# Side-chain changes in a minibinder against a Halobacteriales methyltransferase

The starting design was a helical minibinder of 94 residues, modelled with helices 1 and 4 against methylated-DNA--protein-cysteine methyltransferase from Halobacteriales. None of these binders was made or assayed; all structures and binding effects are computed predictions.

Target sequence: MDAGIYALASTYLDRYVQLGVAGDRVIDVSFPKDPDEDARDDHPLFERLSAYFEGVEDDFADVAVGLTMPTNQRAVLEKVREVGYGEQVTVETLTRMTPGLDADEEADRQLARTALAENPVPLLVPDHCVRDAPSGAPPDVEQKLRSLEGL

Starting binder: MSEPKERAREALEEFLDNYDDAVDELLESLPDPLGDEIGEKLAALVEAFRDDPEKADELYEELKDLLDEALEDDEAVKELAVIIKVAYRRARRR

Modelled complex:
Amino acid sequence: MDAGIYALASTYLDRYVQLGVAGDRVIDVSFPKDPDEDARDDHPLFERLSAYFEGVEDDFADVAVGLTMPTNQRAVLEKVREVGYGEQVTVETLTRMTPGLDADEEADRQLARTALAENPVPLLVPDHCVRDAPSGAPPDVEQKLRSLEGL
Amino acid sequence: MSEPKERAREALEEFLDNYDDAVDELLESLPDPLGDEIGEKLAALVEAFRDDPEKADELYEELKDLLDEALEDDEAVKELAVIIKVAYRRARRR
């Protein structure tokens, strides 16, 4: 897929879903009110996103992403992708799921919260499925994604 | 509490550290002297975030113009442009 910025208008979110694509991977997801001036509207993922906003189940687990963050934070986000559509976990459970972290250590639970807050590709890495936790998405977007999945 | 511009600089440096090998490979794939010119502007941009956010904005616009003047259909240029734009926006967000 050509490197570039891509944007899809979402009536459900009252925002755009904007993708940054490089190296055949989505490296950034944001939700601006207006699209980047250079944004294209023809990313293949947009058919799946449109269906998802209409209520079709999709966990996007097969979508290639690039996670630009420290290795231990990346490991947390990789485990978030294993949470299925309409399911949720706590930060404690997410920490326990993550290799190399100890859920009994407060520092490791905080590292998991930091990874969620710094998630570069919210929605595709579904941090909205982690209860009572930060998100890479704006609060209104996070809430709408949770509502969409019945959370 | 860090100053907003100090946080922005740290975020940009942190983001670029995670892409360092990829950015270097892309720059090396460009014909001389374009890769060196882009690399020099990028280094200046990272340094300016430390000292002067208005200068950083100017350097970003110059870097964007340089990328636009480069081979616009070149995939390496397109990838660099996306990577730099994403990094810059994240740094400005904090």
């Amino acid at each position: 897929m050509d490197a570039g910025i891509y944007a899809l208008a979402s009536t459900y979110l009252d925002r755009y879903v904007q993708l940054g694509v490089a190296g055949d991977r989505v490296i950034d997801v944001s939700f601006p009110k207006d699209p980047d001036e250079d944004a294209r509207d023809d990313h293949p993922l947009f058919e799946r996103l449109s269906a998802y906003f209409e209520g079709v189940e999709d966990d996007f687990a097969d979508v290639a992403v690039g996670l630009t963050m420290p290795t231990n934070q990346r490991a947390v986000l990789e485990k978030v992708r294993e949470v299925g559509y309409g399911e949720q976990v706590t930060v404690e459970t997410l920490t326990r799921m993550t290799p190399g972290l100890d859920a009994d250590e407060e520092a490791d639970r905080q590292l998991a919260r930091t990874a969620l807050a710094e998630n570069p590709v919210p929605l595709l890495v579904p941090d909205h499925c982690v209860r009572d936790a930060p998100s890479g998405a704006p609060p209104d977007v996070e809430q709408k994604l949770r509502s969409l999945e019945g959370l | 509490m860090s100053e907003p511009k100090e946080r922005a600089r740290e975020a940009l440096e942190e983001f670029l550290d995670n892409y360092d090998d990829a950015v270097d490979e892309l720059l090396e794939s460009l014909p001389d002297p374009l890769g060196d010119e882009i690399g020099e502007k990028l280094a200046a941009l990272v340094e300016a975030f430390r000292d002067d956010p208005e200068k950083a904005d100017e350097l970003y616009e110059e870097l964007k113009d340089l990328l636009d003047e480069a081979l616009e259909d070149d995939e390496a240029v397109k990838e660099l442009a996306v990577i730099i734009k994403v990094a810059y926006r994240r740094a400005r967000r904090r």

Helix 1 rested on the target loop containing Thr68 and Met69. Helix 4 lay across target Ala3, Gly4, Gly20 and Ala22, with basic side chains reaching target Asp28, Asp36 and Asp38. Below, changed residues belong to the binder, and their partners are marked as the target's.

## Step 1: Glu10Arg/Asn18Glu/Ala22Glu/Arg89Leu

Asn18 lay against target Thr68 and Met69, and Arg89 paired with target Asp36; binder Glu10 and Ala22 had no stable partners. The variant was predicted to bind better and was kept. Arg10 and Glu18 formed salt bridges with target Glu118 and Arg74, respectively, and Arg93 gained a hydrogen bond to target Ser30. Charge complementarity along helix 1 probably outweighed the bridge lost with Leu89.

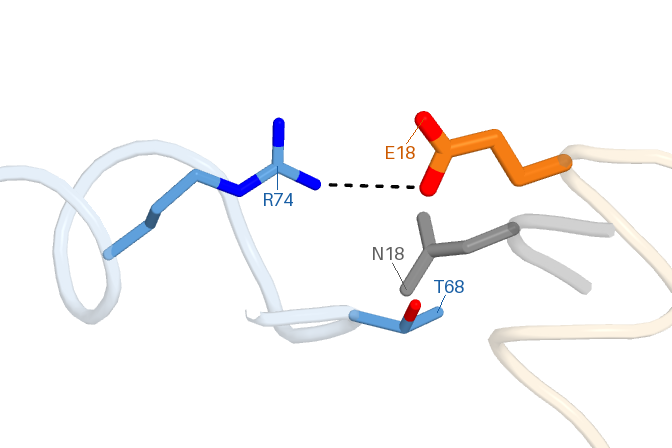
Asn18Glu near target Thr68 and Arg74, with the old binder overlaid on the new pose (old side chain gray, new orange, target residues blue). In every panel, a dashed line is a polar contact in that particular model; only those that persist from model to model count as bonds in the text.

## Step 2: Arg7Lys/Arg10Lys/Lys85Leu

Both arginines contacted target Glu118, while Lys85 touched target Ile5 and bridged to Asp36 and Asp38. Against the best design so far, predicted binding was far worse. Neither new lysine held the target, and Leu85 kept only Ile5. Positive charge alone seemed insufficient on helix 1, although the bridges lost at position 85 may also have mattered.

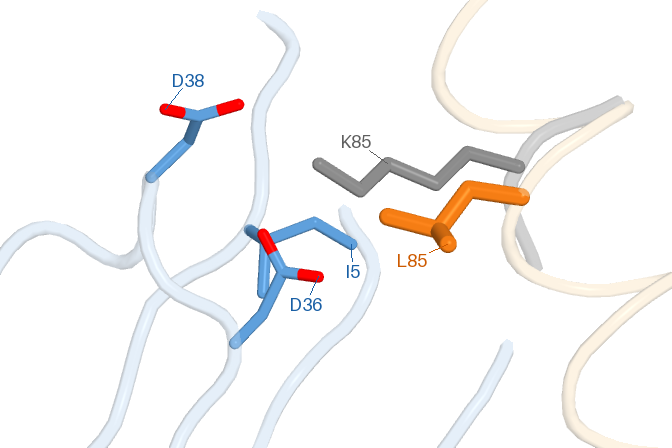
Lys85Leu beside target Ile5, Asp36 and Asp38.

## Step 3: Glu14Gln/Arg50Met/Glu79Asp

Glu14 grazed target Thr68, Met69 and Pro70, Glu79 touched target Ala22 and hydrogen-bonded to the Gly23 backbone, and Arg50 made no contact. The computed effect was favorable, and the changes were carried forward. Gln14 settled onto the loop, while Asp79 preserved its predecessor's contacts. Val82 and Ile83 now reached target Ala22, suggesting that the shorter acid let helix 4 sit closer.

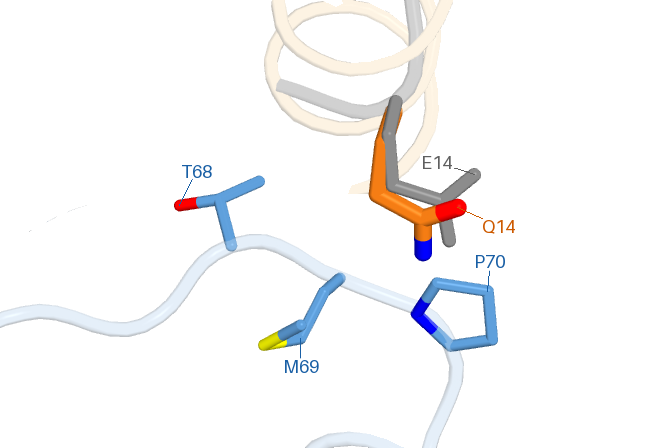
Glu14Gln with target Thr68, Met69 and Pro70.

## Step 4: Arg10Gln/Glu18Tyr/Ile83Val/Arg93His

Arg10, Glu18 and Arg93 formed salt bridges with target Glu118, Arg74 and Asp28, respectively, and Ile83 rested on target Ala22. The resulting complex was likely looser than that of the step 3 design. The replacements made none of those bridges, and the smaller Val83 only brushed target Ile27. Lost charge pairing was the probable cause.

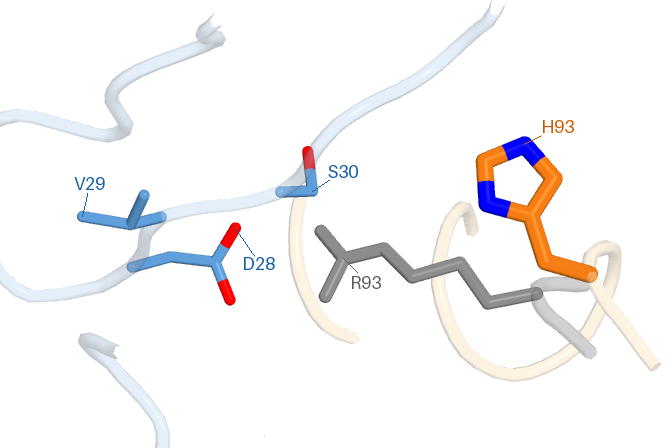
Arg93His near target Asp28, Val29 and Ser30.

## Step 5: Asp79Glu/Val82Ile/Val86Ile

Asp79 contacted target Ala22 and Gly23, Val82 covered target Ala3, Gly4, Gly20 and Ala22, and Val86 touched target Asp28. This variant was dropped, with weaker predicted binding. Ile86 reached more of the target's strands, but Ile82 lost Gly20 and Ala22, and Glu18 lost its salt bridge. The added bulk may have displaced the binder.

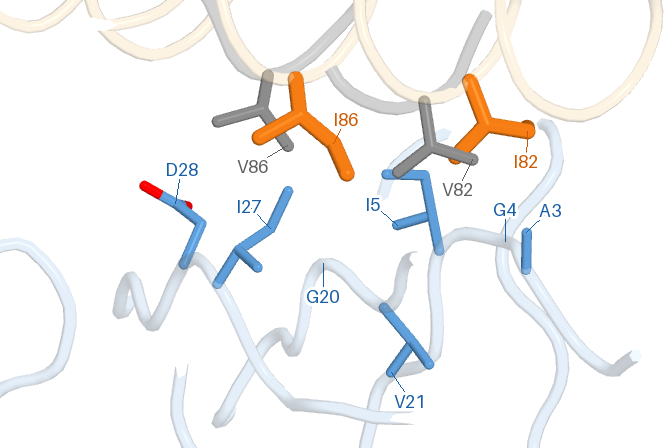
Val82Ile/Val86Ile over target Ala3, Gly4, Ile5, Gly20, Ile27 and Asp28.

## Step 6: Lys64Met/Lys78Phe/Leu89Ile/Arg93Tyr

Lys64 paired with target Glu37 and Asp38, and Arg93 held target Asp28 and Ser30; Lys78 and Leu89 made only glancing contacts. Relative to the step 3 design, the prediction was much worse. Met64 and Tyr93 found no partners, and Phe78 and Ile89 remained marginal. Uncharged replacements apparently offered little to this acidic surface.

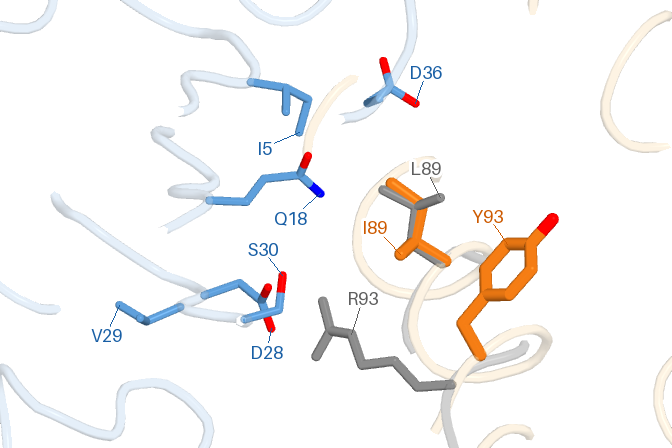
Arg93Tyr/Leu89Ile near target Gln18, Asp28, Ser30 and Asp36.

## Step 7: Lys64Met/Leu89Arg/Arg93Val

Lys64 and Arg93 again started from their salt bridges, and Leu89 from the edge of target Gln18 and Asp36. The modelled effect on binding was unfavorable. Arg89 regained its bridge to target Asp36, but Met64 and Val93 made no contact, the binder shifted, and helix 1 released target Glu118. The restored bridge seemingly could not offset these losses.

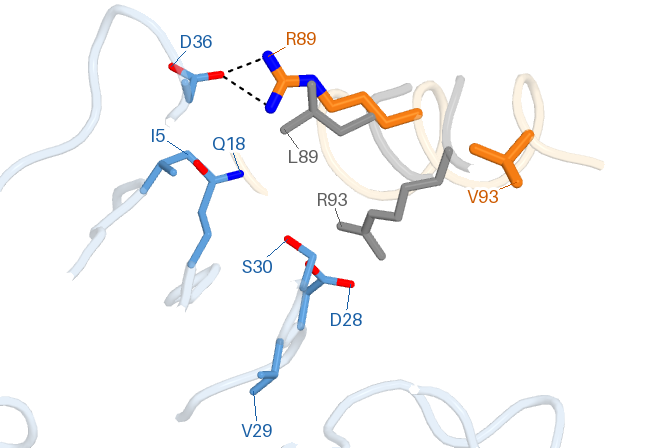
Leu89Arg/Arg93Val near target Gln18, Asp28, Ser30 and Asp36.

## Step 8: Met1Ser/Ala43Glu/Arg90Gln

Arg90 bridged to target Asp28 and hydrogen-bonded to the Ile27 backbone, whereas Met1 and Ala43 had no partners. The new complex was likely tighter, and this became the best design so far. Gln90 hydrogen-bonded to target Asp28, while Ser1 and Glu43 made no contact. The contacts did not explain the gain, though Arg93 already paired with that aspartate and a second arginine may have been unnecessary.

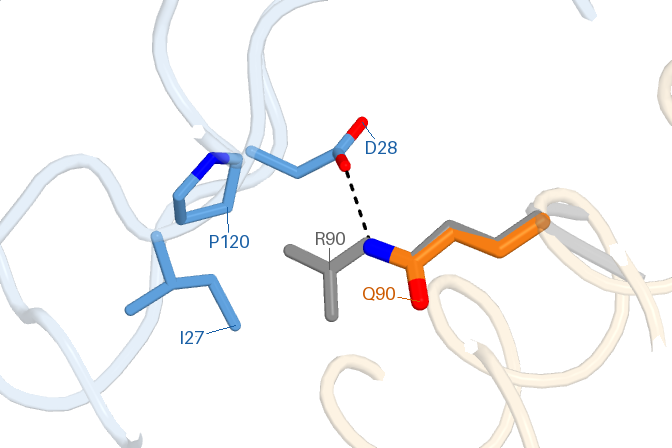
Arg90Gln beside target Ile27, Asp28 and Pro120.

## Step 9: Gly35Ala/Ala44Glu/Leu63Ile

These residues, in helices 2 and 3, did not touch the target. The variant was predicted to bind far more weakly and was discarded. The replacements made no contact either, yet Arg7 and Arg10 lost target Glu118. Altered packing within the binder might have repositioned helix 1.

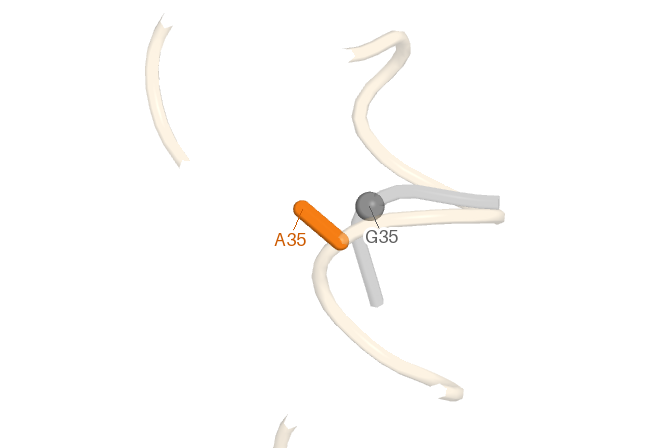
Gly35Ala, with no target residue close enough to be drawn.

## Step 10: Arg7Gly/Asp79Tyr/Val86His/Arg93Lys

Arg7 contacted target Glu118 and the Ala117 backbone, Asp79 held target Ala22 and Gly23, and Val86 and Arg93 met target Asp28. Compared with the step 8 design, computed binding was far poorer. No reliable binding mode emerged, so the new contacts were unknown. Glycine can destabilize a helix, and the rings may have crowded helix 4.

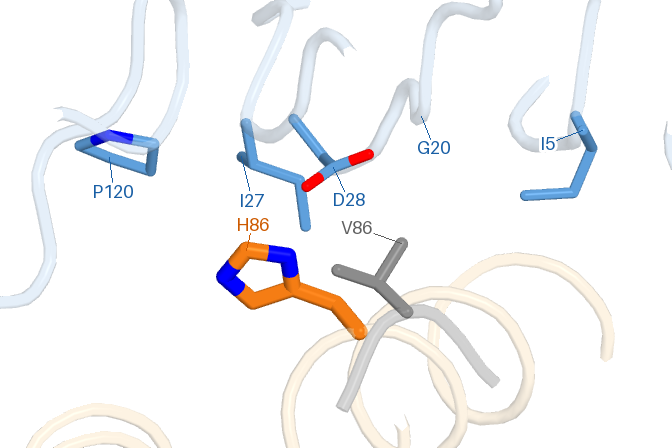
Val86His near target Ile5, Gly20, Ile27 and Asp28.

## Step 11: Ser2Lys/Val82His/Val86Glu

Ser2 was free, Val82 sat on target Ala3, Gly4 and Ala22, and Val86 lay on target Asp28. The predicted effect was strongly unfavorable, and the binder could not be placed with confidence. Histidine was plausibly too large and polar for the shallow patch, and glutamate would have faced a like charge.

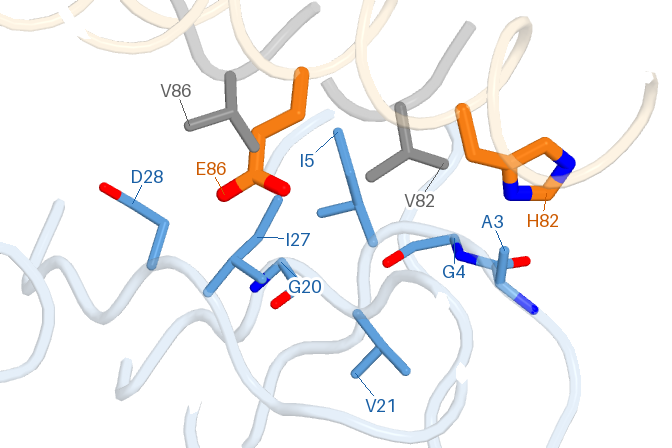
Val82His/Val86Glu with target Ala3, Gly4, Gly20 and Asp28.

## Step 12: Gln14Lys/Asp79Thr/Ile83Asn

Gln14 rested on target Thr68 and Met69, while Asp79 and Ile83 shared target Ala22. This complex was likely much looser than that of the best design so far. Lys14 lost target Met69, Thr79 lost the hydrogen bond to target Gly23, and Asn83 scarcely reached the surface. Both helices probably fitted less closely.

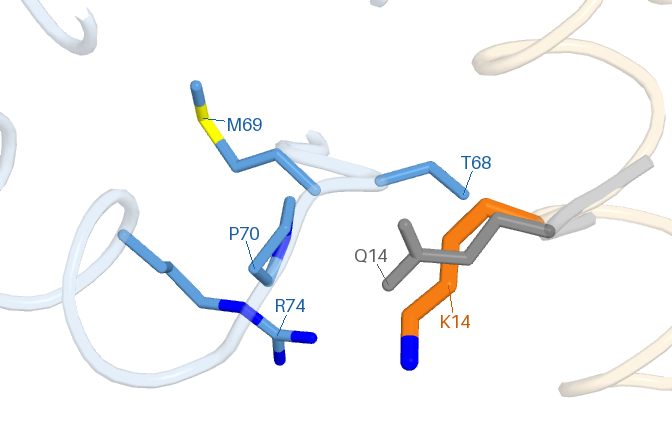
Gln14Lys with target Thr68, Met69, Pro70 and Arg74.

## Step 13: Glu6Arg/Tyr19Asn/Asp74Ser

None of these residues had a persistent target contact. The variant brought neither gain nor loss in predicted binding and was not adopted. The replacements also stayed clear of the target, which probably explained the tolerance.

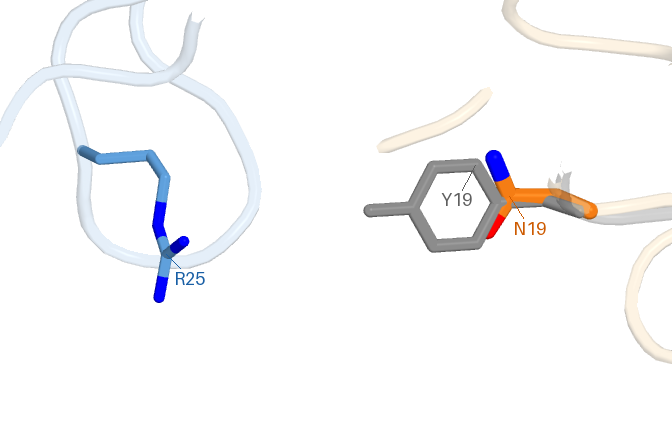
Tyr19Asn near target Arg25.

## Step 14: Arg10His/Lys78Arg/Asp79Glu

Arg10 paired with target Glu118, Lys78 skimmed target Ala3, and Asp79 contacted target Ala22 and Gly23. Against the step 8 design, modelled binding was worse. His10 lost the bridge, although Arg7 took it up. Arg78 and Glu79 leaned on target Ala3, while Val82 left target Ala22 and Gln14 left the Thr68 loop, suggesting poorer seating.

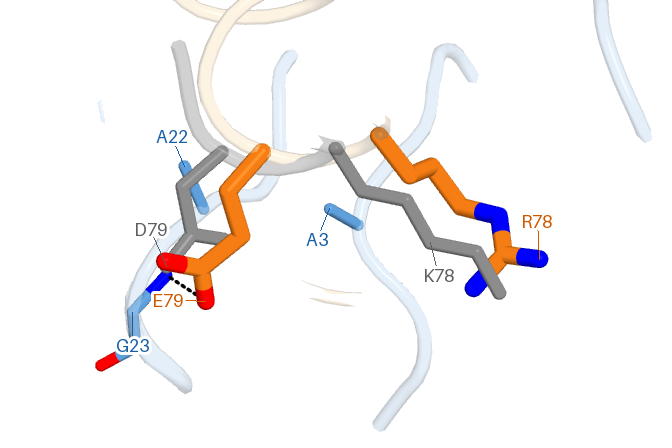
Asp79Glu/Lys78Arg with target Ala3, Ala22 and Gly23.

## Step 15: Arg7Leu/Val82Met/Leu89Tyr

Arg7 held target Ala117 and Glu118, Val82 occupied the patch around target Gly4, and Leu89 was peripheral. The computed effect was highly unfavorable, leaving no dependable model of the complex. Leucine could not supply arginine's side-chain hydrogen bond, and methionine may have been too long for the patch.

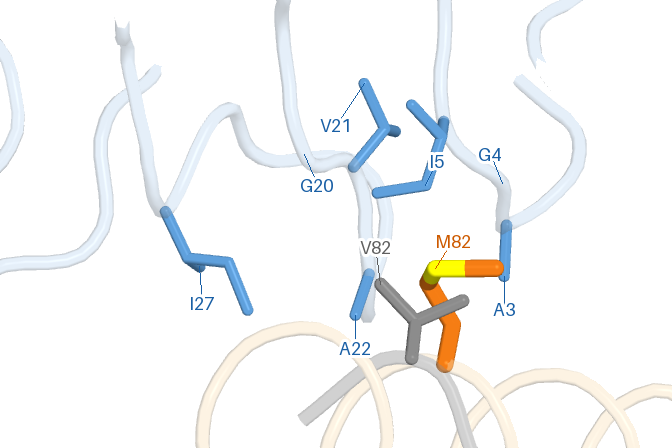
Val82Met over target Ala3, Gly4, Gly20 and Ala22.

## Step 16: Arg10Met/Asp79Thr/Gln90Trp

Arg10 bridged to target Glu118, and Asp79 and Gln90 hydrogen-bonded to target Gly23 and Asp28, respectively. The complex was likely far looser than with the step 8 design. Trp90 retained a hydrogen bond to target Asp28, but Met10 and Thr79 lost their predecessors' polar interactions, making them the likelier causes.

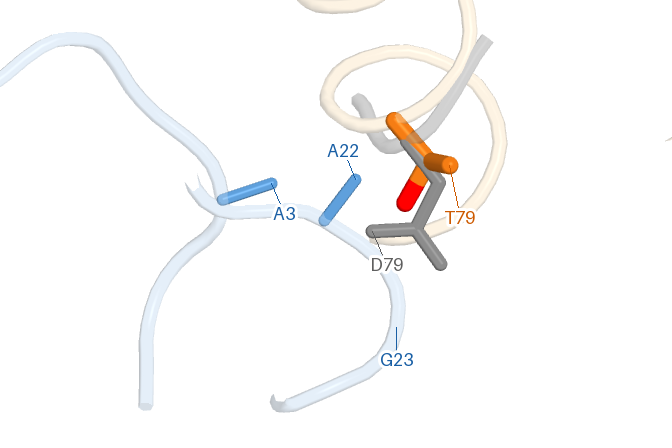
Asp79Thr beside target Ala3, Ala22 and Gly23.

## Step 17: Arg10Leu/Glu18Pro/Glu75Ile/Val82Ile

Arg10 and Glu18 paired with target Glu118 and Arg74, Glu75 sat near the like-charged target Asp2, and Val82 covered the Gly4 patch. The variant was predicted to bind much worse and was dropped. Ile82 kept its contacts and Ile75 removed the repulsion, but the helix 1 bridges disappeared. Pro18 touched target Thr68 and may have distorted that helix.

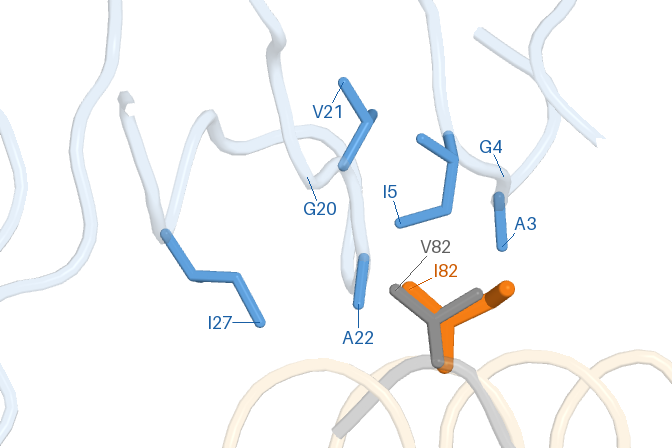
Val82Ile over target Ala3, Gly4, Gly20 and Ala22.

## The best design and what the predictions favor

The best design overall combined the changes of steps 1, 3 and 8. It was predicted to bind far better than the start, with a confidently modelled interface.

Final binder: SSEPKERARRALEQFLDEYDDEVDELLESLPDPLGDEIGEKLEALVEAFMDDPEKADELYEELKDLLDEALEDDEAVKDLAVIIKVAYLQARRR

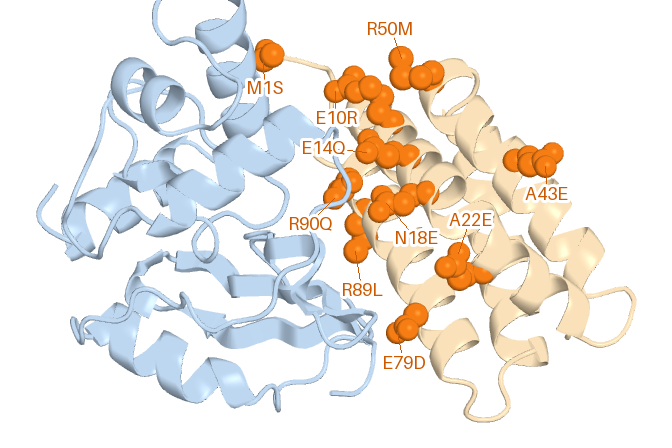
The whole final complex, with the target pale blue, the binder pale orange and side chains differing from the start as orange spheres.

Because changes always came in groups, preferences at single positions remain inferences. On helix 1, the predictions favor arginines at 7 and 10 facing target Glu118, a neutral glutamine at 14 on the Thr68 loop, and glutamate at 18 opposite target Arg74.

On helix 4, they favor a short acid at 79 for the target Gly23 backbone, compact valines at 82 and 86, and isoleucine at 83 against target Ala22. The surrounding acidic surface appears to want Lys85 for target Asp36 and Asp38, Gln90 for Asp28, and Arg93 for Asp28 and Ser30.

The predictions argue against bulkier or polar residues at 82 and 86, against removing the charges at 10, 18, 85 and 93, and against assuming that positions away from the interface can be changed freely.